# Side-chain swaps in a minibinder against a DUF3077 protein

The target is a DUF3077 domain-containing protein from Pseudomonadota.

Target sequence: MTEHTIPANAEGLSKNQDKIKSAFETGLTLAALLNVCRAAVHLIEDDDGQFSKTVPGNLGKVLEHAEHLATDVLIGLEMAGAV

Starting binder: KKTKKKLKKRMKSILNFYEKPIFKRLKKQQKRIDKNKNDDGDGDDDDDSESLSKLRDTLRENKKDLEEDIDDEDDEEIEERLRKLYRERLRERR

Co-folded model of the target and the binder:
């Protein structure tokens, strides 16, 4: 069971602080994700190896997720009442 | 070669799309948190300032490497896709 997965709800923090913290953490995750993707791109060779054949497609999928994270951050900040 | 360049342009577009608005809003929201230290927010900004600085440094590092390899930023097609995605997700919340 995953009862341990509800640790952060209703901690007494304002809902505004929760949204800001979540947006900040998502932004950090996005930055880290892009950093890893950048490193992986540097490793892509122009060859027929398994890495060079599969990673570009996987990077595309990961970057699509990164795009979703970026919009989530912006929406989260907007919902927190940021202008 | 071309694949690497395309992927790097996509990453650069993502960074450009969210970097300025996010930093601006995060910095503003961090100021509001600092001023709203009604709970135990001692105001040791280091935790919050350090986190914001870490995000900025990570984004800057990612962007620096990408811009050195990709000089043009004609990612208007990618940016338009990002705007469309943003509007769709925002609509879901409205």
């Amino acid at each position: 069971m995953t009862e341990h997965t509800i640790p952060a709800n209703a901690e007494g923090l304002s809902k505004n602080q929760d949204k800001i913290k979540s947006a900040f953490e998502t932004g950090l995750t996005l930055a880290a994700l892009l950093n890893v993707c950048r490193a992986a791109v540097h490793l892509i060779e122009d060859d027929d190896g398994q890495f060079s054949k599969t990673v570009p497609g996987n990077l595309g999928k990961v970057l699509e997720h990164a795009e979703h994270l970026a919009t989530d951050v912006l929406i989260g900040l907007e919902m927190a009442g940021a202008v | 070669k071309k694949t690497k360049k395309k992927l790097k342009k996509r990453m650069k577009s993502i960074l450009n799309f969210y970097e300025k608005p996010i930093f601006k809003r995060l910095k503003k929201q961090q100021k509001r948190i600092d001023k709203n230290k009604n709970d135990d927010g001692d105001g040791d900004d280091d935790d919050d300032s350090e986190s914001l600085s870490k995000l900025r440094d990570t984004l800057r590092e990612n962007k620096k490497d990408l811009e050195e390899d990709i000089d043009d930023e004609d990612d208007e097609e990618i940016e338009e896709r990002l705007r469309k995605l943003y509007r769709e997700r925002l609509r879901e919340r409205r």

Nothing here was tested in the lab: all structures and effects on binding are computed predictions.

## Mutant 1

Do the binder swaps N62D, R89Y and E92K enhance predicted affinity over the parent, the best design so far?

Prediction: No, it is diminished. In the parent, N62 on helix 2 hydrogen-bonds to target A31, N35 and R38, R89 on helix 3 forms a salt bridge with target D72, and E92 has no lasting contact. The mutant cannot be placed reliably, and no single swap can be blamed.

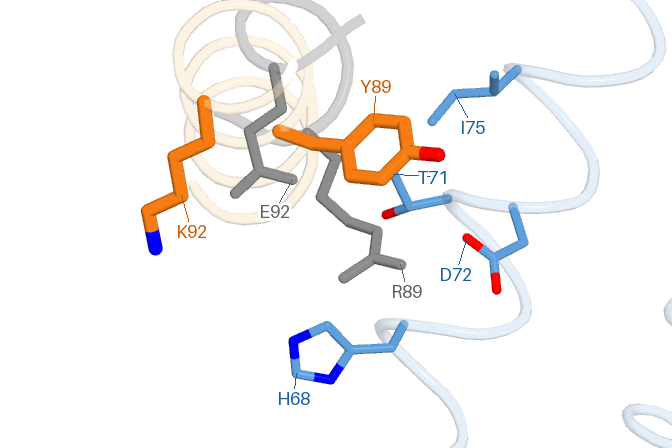
R89Y and E92K with target H68, T71, D72 and I75; old side chains are gray, new ones orange and target residues blue. Only one of the repeated predictions is pictured each time, with dashes for its possible hydrogen bonds; the text goes by what most predictions agree on, which may be fewer bonds.

## Mutant 2

Rate I14N for predicted binding: helps, hurts or neutral?

Prediction: It hurts badly. I14, on helix 1, nestles against target L34, L63 and E67. Asparagine yields no dependable complex, probably because a polar amide is costly to bury among leucines.

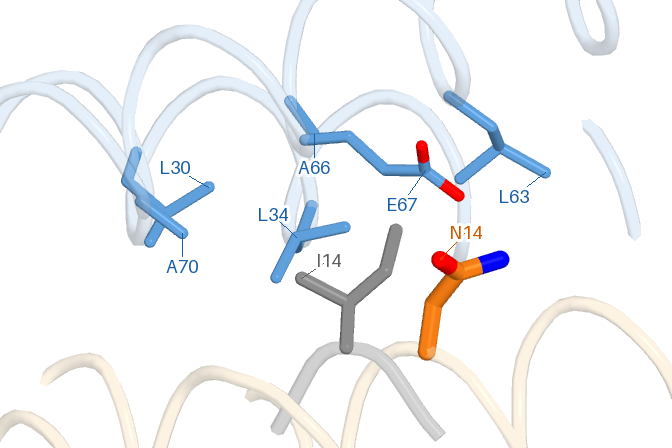
I14N with target L34, L63 and E67.

## Mutant 3

Are K4E, R10A and I14V expected to strengthen or weaken the complex?

Prediction: They weaken it greatly. K4 lies along target V41, H42 and I44, and R10 pairs with target E67. The swaps reverse one charge, remove another and shrink the side chain beside target L34 and L63. Any of these could explain why no reliable binding mode emerges.

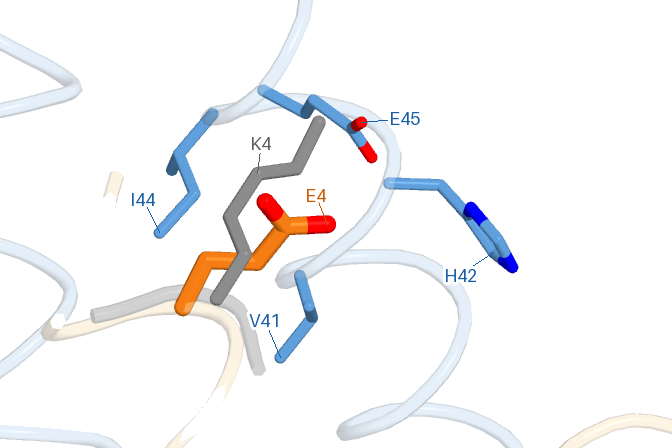
K4E with target V41, H42, I44 and E45.

## Mutant 4

Predict the effect of S51Y on complex formation.

Prediction: It is essentially unaffected. S51, on helix 2, touches target F24; tyrosine keeps that contact and also reaches target K21. The site seems to have room for a ring without rewarding one, so serine stays.

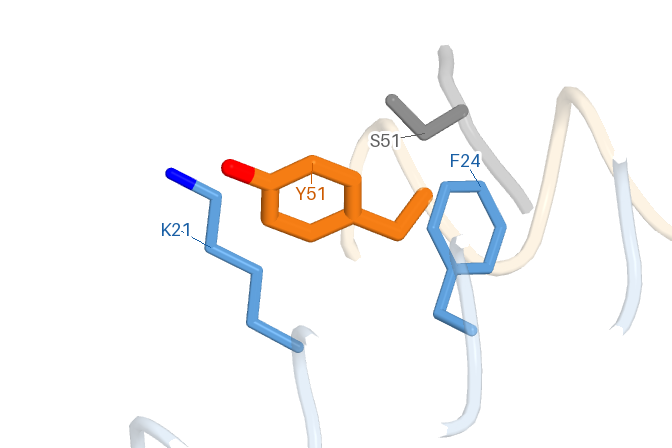
S51Y with target K21 and F24.

## Mutant 5

Does the R25Q, R32K, E92K mutant show enhanced predicted affinity?

Prediction: Yes, enhanced. On helix 1, R25 meets only target L77, whereas Q25 also reaches I20, F24 and A82. An uncharged side chain may suit this nonpolar patch better. Neither new lysine holds a target contact, though no swap is tested alone. All three carry into the new parent.

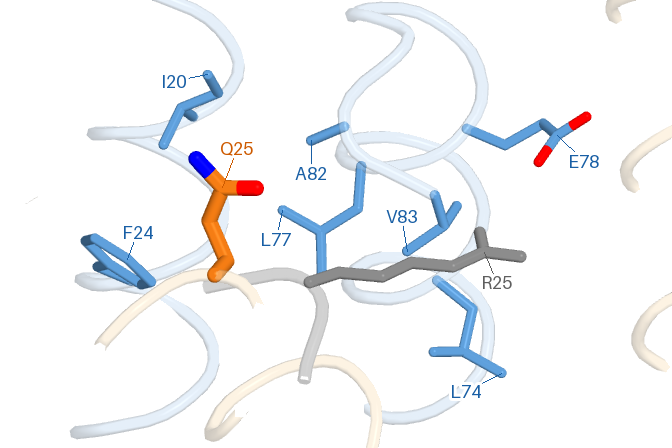
R25Q with target I20, F24, L77 and A82.

## Mutant 6

Does R89H help, hurt or leave predicted binding alone?

Prediction: It hurts. R89 hydrogen-bonds to target T71 and the H68 backbone, and forms a salt bridge with D72. Histidine touches target H68, T71 and I75 but loses those polar links, presumably because it is shorter and mostly uncharged.

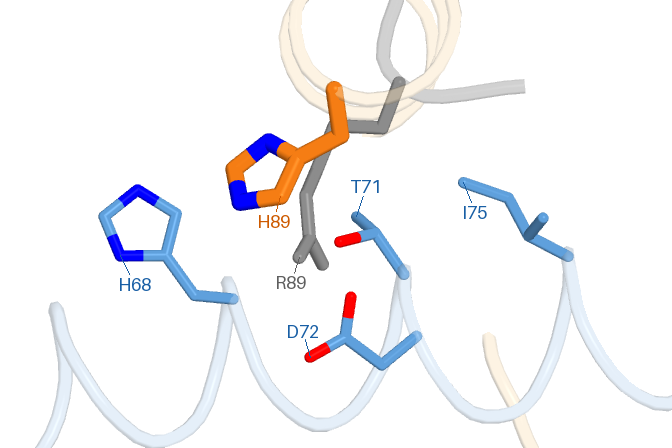
R89H with target H68, T71, D72 and I75.

## Mutant 7

Do L85I, Y86L and R89Y strengthen or weaken the modelled complex?

Prediction: They weaken it severely. On helix 3, L85 covers target E67, H68 and T71, while Y86 covers T71, L74 and I75. The mutant reshapes both and removes the arginine that pairs with target D72. Its placement is uncertain, and the swaps' effects cannot be separated.

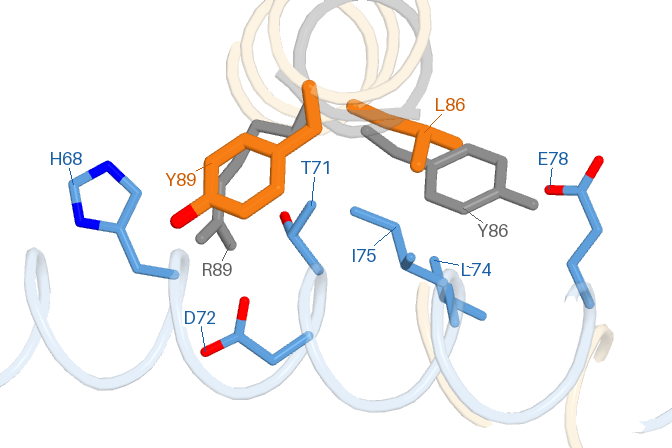
R89Y and Y86L with target H68, T71, D72, L74 and I75.

## Mutant 8

How should L26V, L90R and R94Y affect complex formation?

Prediction: They leave it about the same. V26 loses leucine's contact with target F24. R90 gives up target I75 but gains a salt bridge with E78, and terminal residue 94 goes from grazing target M79 to no lasting contact. Gains and losses may cancel; the parent is kept.

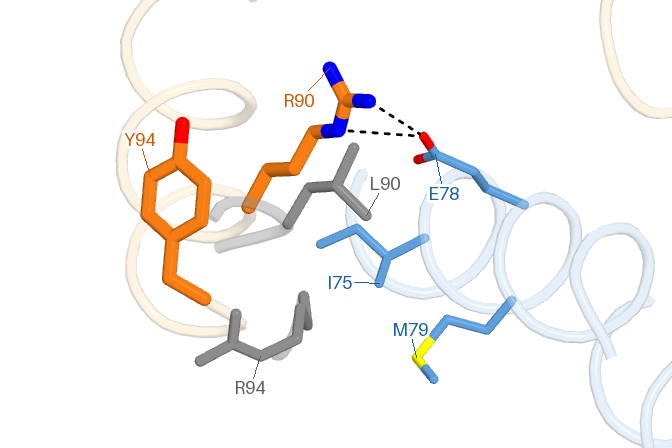
L90R and R94Y with target I75, E78 and M79.

## Mutant 9

Is affinity expected to rise with P21V, L59Y and D65Y?

Prediction: No, it falls. V21 touches target L74 as proline did. L59 only brushes target A31, and the bulkier Y59 meets G27 instead. Y65 stays beside target R38 but loses the salt bridge. Crowding or the lost charge might contribute, but neither is isolated.

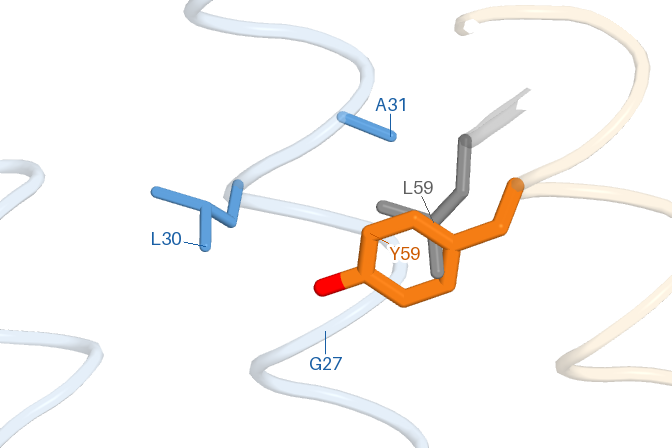
L59Y with target G27, L30 and A31.

## Mutant 10

Rate L85E for predicted binding: helps, hurts or neutral?

Prediction: Neutral. Glutamate gives up leucine's contacts with target E67, H68 and T71, while binder R89 adds contacts with H68 and T71. The leucine appears dispensable, perhaps because the arginine compensates. The parent is unchanged.

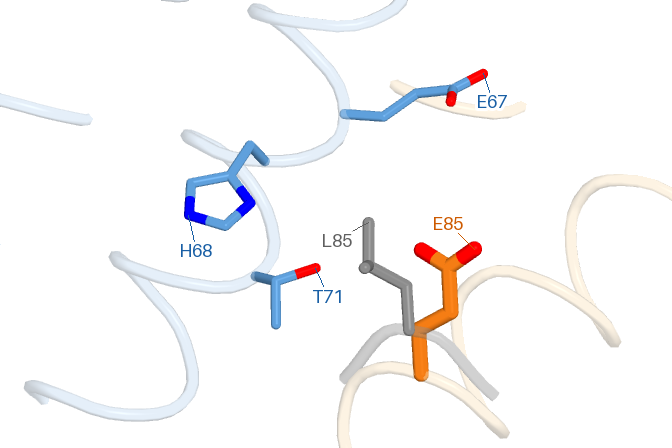
L85E with target E67, H68 and T71.

## Mutant 11

Is R89Y alone predicted to strengthen or weaken the complex?

Prediction: It weakens it sharply. Tyrosine cannot replace arginine's salt bridge with target D72, and no trustworthy complex forms in the model. Together with R89H, this suggests the site needs a long, positive hydrogen-bond donor. It may also explain much of mutants 1 and 7.

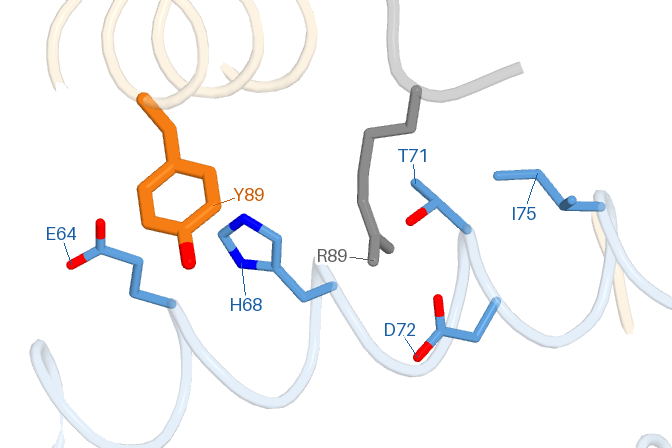
R89Y laid onto the parent's pose, with target H68, T71, D72 and I75.

## Mutant 12

Predict how I22M, K54H and L90F affect complex formation.

Prediction: It hardly changes. M22 keeps target F24 and adds V73, H54 touches target L28 as lysine did, and F90 retains target I75 and E78. These sites seem to tolerate some variety, and none of the swaps is kept.

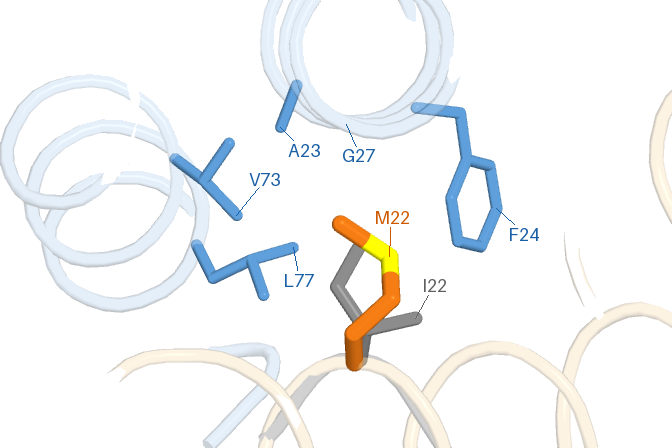
I22M with target F24 and V73.

## Mutant 13

Does D69F enhance predicted affinity over the parent?

Prediction: No, it is greatly diminished. D69, on helix 2, hydrogen-bonds to target H42. Phenylalanine cannot make that bond, and the mutant has no reliable placement. Yet mutant 12 also loses the bond at little cost, so that is unlikely to be the whole reason.

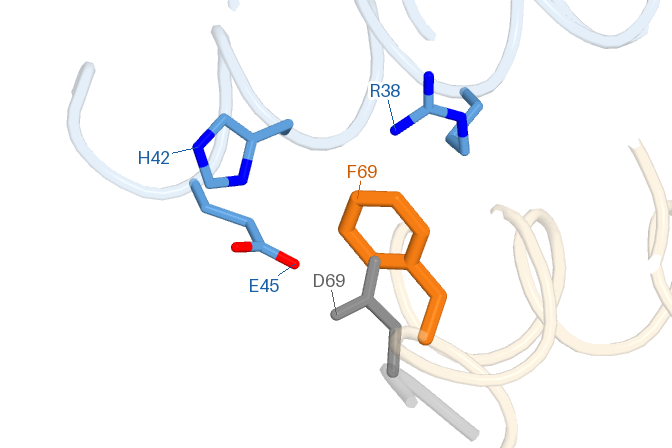
D69F with target R38, H42 and E45.

## Mutant 14

Is D65S expected to help, hurt or be neutral?

Prediction: Neutral. Serine remains against target R38 without aspartate's salt bridge. That charge pair therefore looks optional, and its loss alone is unlikely to explain mutant 9. The parent stays.

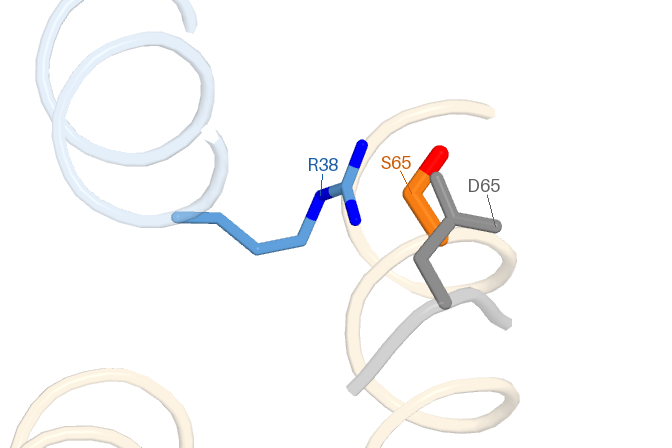
D65S with target R38.

## Mutant 15

Do I22L, L26I and D69F strengthen or weaken the predicted complex?

Prediction: They strengthen it. L22 and I26 both keep target F24, and L22 adds V73. F69 trades the hydrogen bond to target H42 for nonpolar contact with R38, V41 and H42, while binder K8 gains a salt bridge with target E45. Since D69F alone is so damaging, its effect seems to depend on the helix 1 swaps, though the contacts do not show how. This becomes the parent.

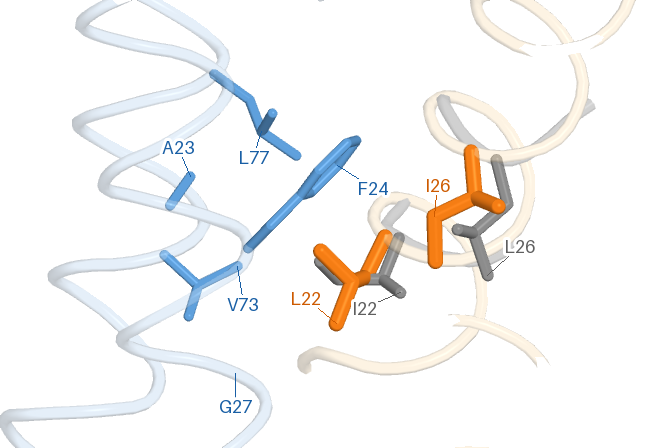
I22L and L26I with target F24, V73 and L77.

## Mutant 16

What is the expected effect of E88I on complex formation?

Prediction: Complex formation is favoured. Neither side chain at this helix 3 position holds a target contact, so the interface offers no explanation. An effect on the binder's own fold or charge is possible. The swap is carried forward.

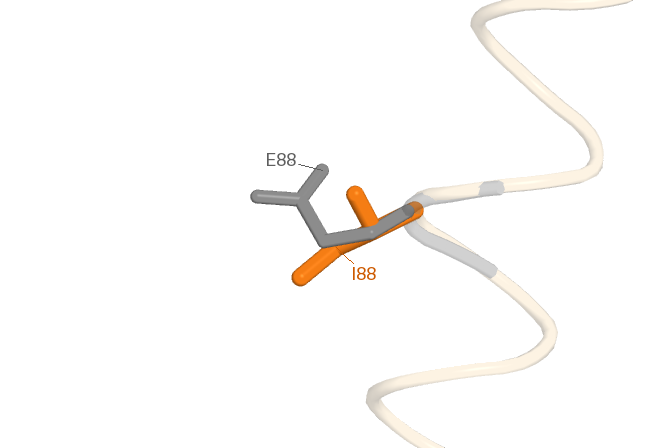
E88I, with no target residue near enough to draw.

## Mutant 17

Do T3F, L22Y and L90I enhance predicted affinity?

Prediction: No, it drops steeply. F3 adds target I44 to P56, and I90 adds target M79 to I75 and E78. Y22 keeps target F24, hydrogen-bonds to its backbone and reaches G27 and V73. Meanwhile, binder L7 loses target P56 and Y86 loses T71. The larger rings may shift the helices, but no culprit is isolated. The parent stands.

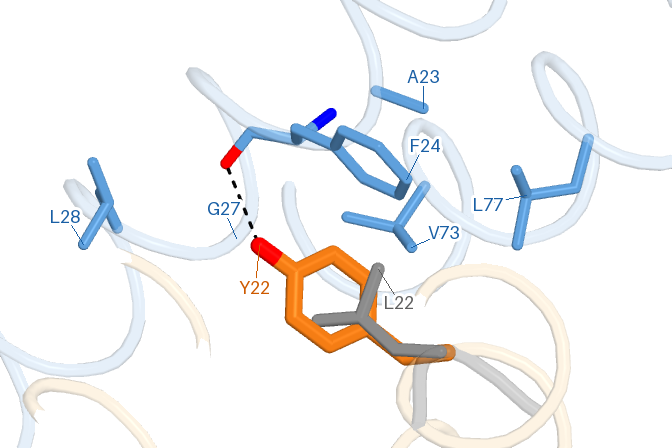
L22Y with target F24, G27 and V73.

## The final design

Mutant 16 is the best overall, with a confidently modelled interface and far better predicted binding than the start. It carries I22L, R25Q, L26I, R32K, D69F, E88I and E92K.

Final binder: KKTKKKLKKRMKSILNFYEKPLFKQIKKQQKKIDKNKNDDGDGDDDDDSESLSKLRDTLRENKKDLEEFIDDEDDEEIEERLRKLYRIRLRKRR

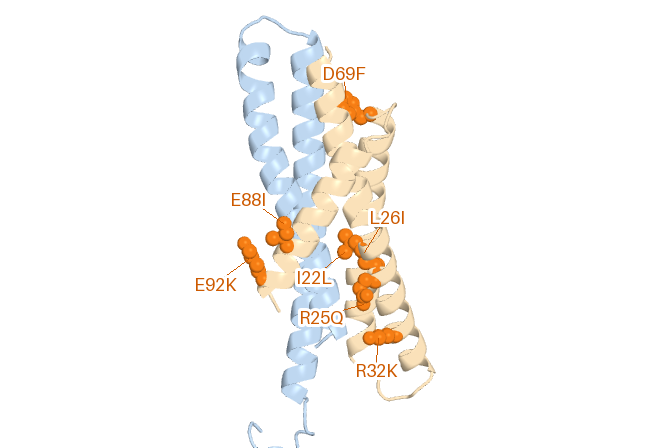
The final complex, with the target pale blue, the binder pale orange and side chains that differ from the start as orange spheres.

## What the target wants

The predictions favour a nonpolar face on helix 1. Binder L7, M11 and I14 cover target L34, V41, L59 and L63, with charged K8 and R10 pairing with target E45 and E67 alongside. Around target F24, they favour aliphatic residues at binder 22 and 26 and uncharged glutamine at 25, each gained as part of a group of swaps.

On helix 3, they favour arginine at 89 to engage target H68, T71 and D72, while binder Y86 and L90 cover target I75. Binder positions 51, 65 and 85 appear more forgiving.

The models disfavour asparagine at binder 14, histidine or tyrosine at 89, and phenylalanine at 69 without its accompanying swaps. Extra bulk that merely adds contacts brings no dependable gain in predicted binding.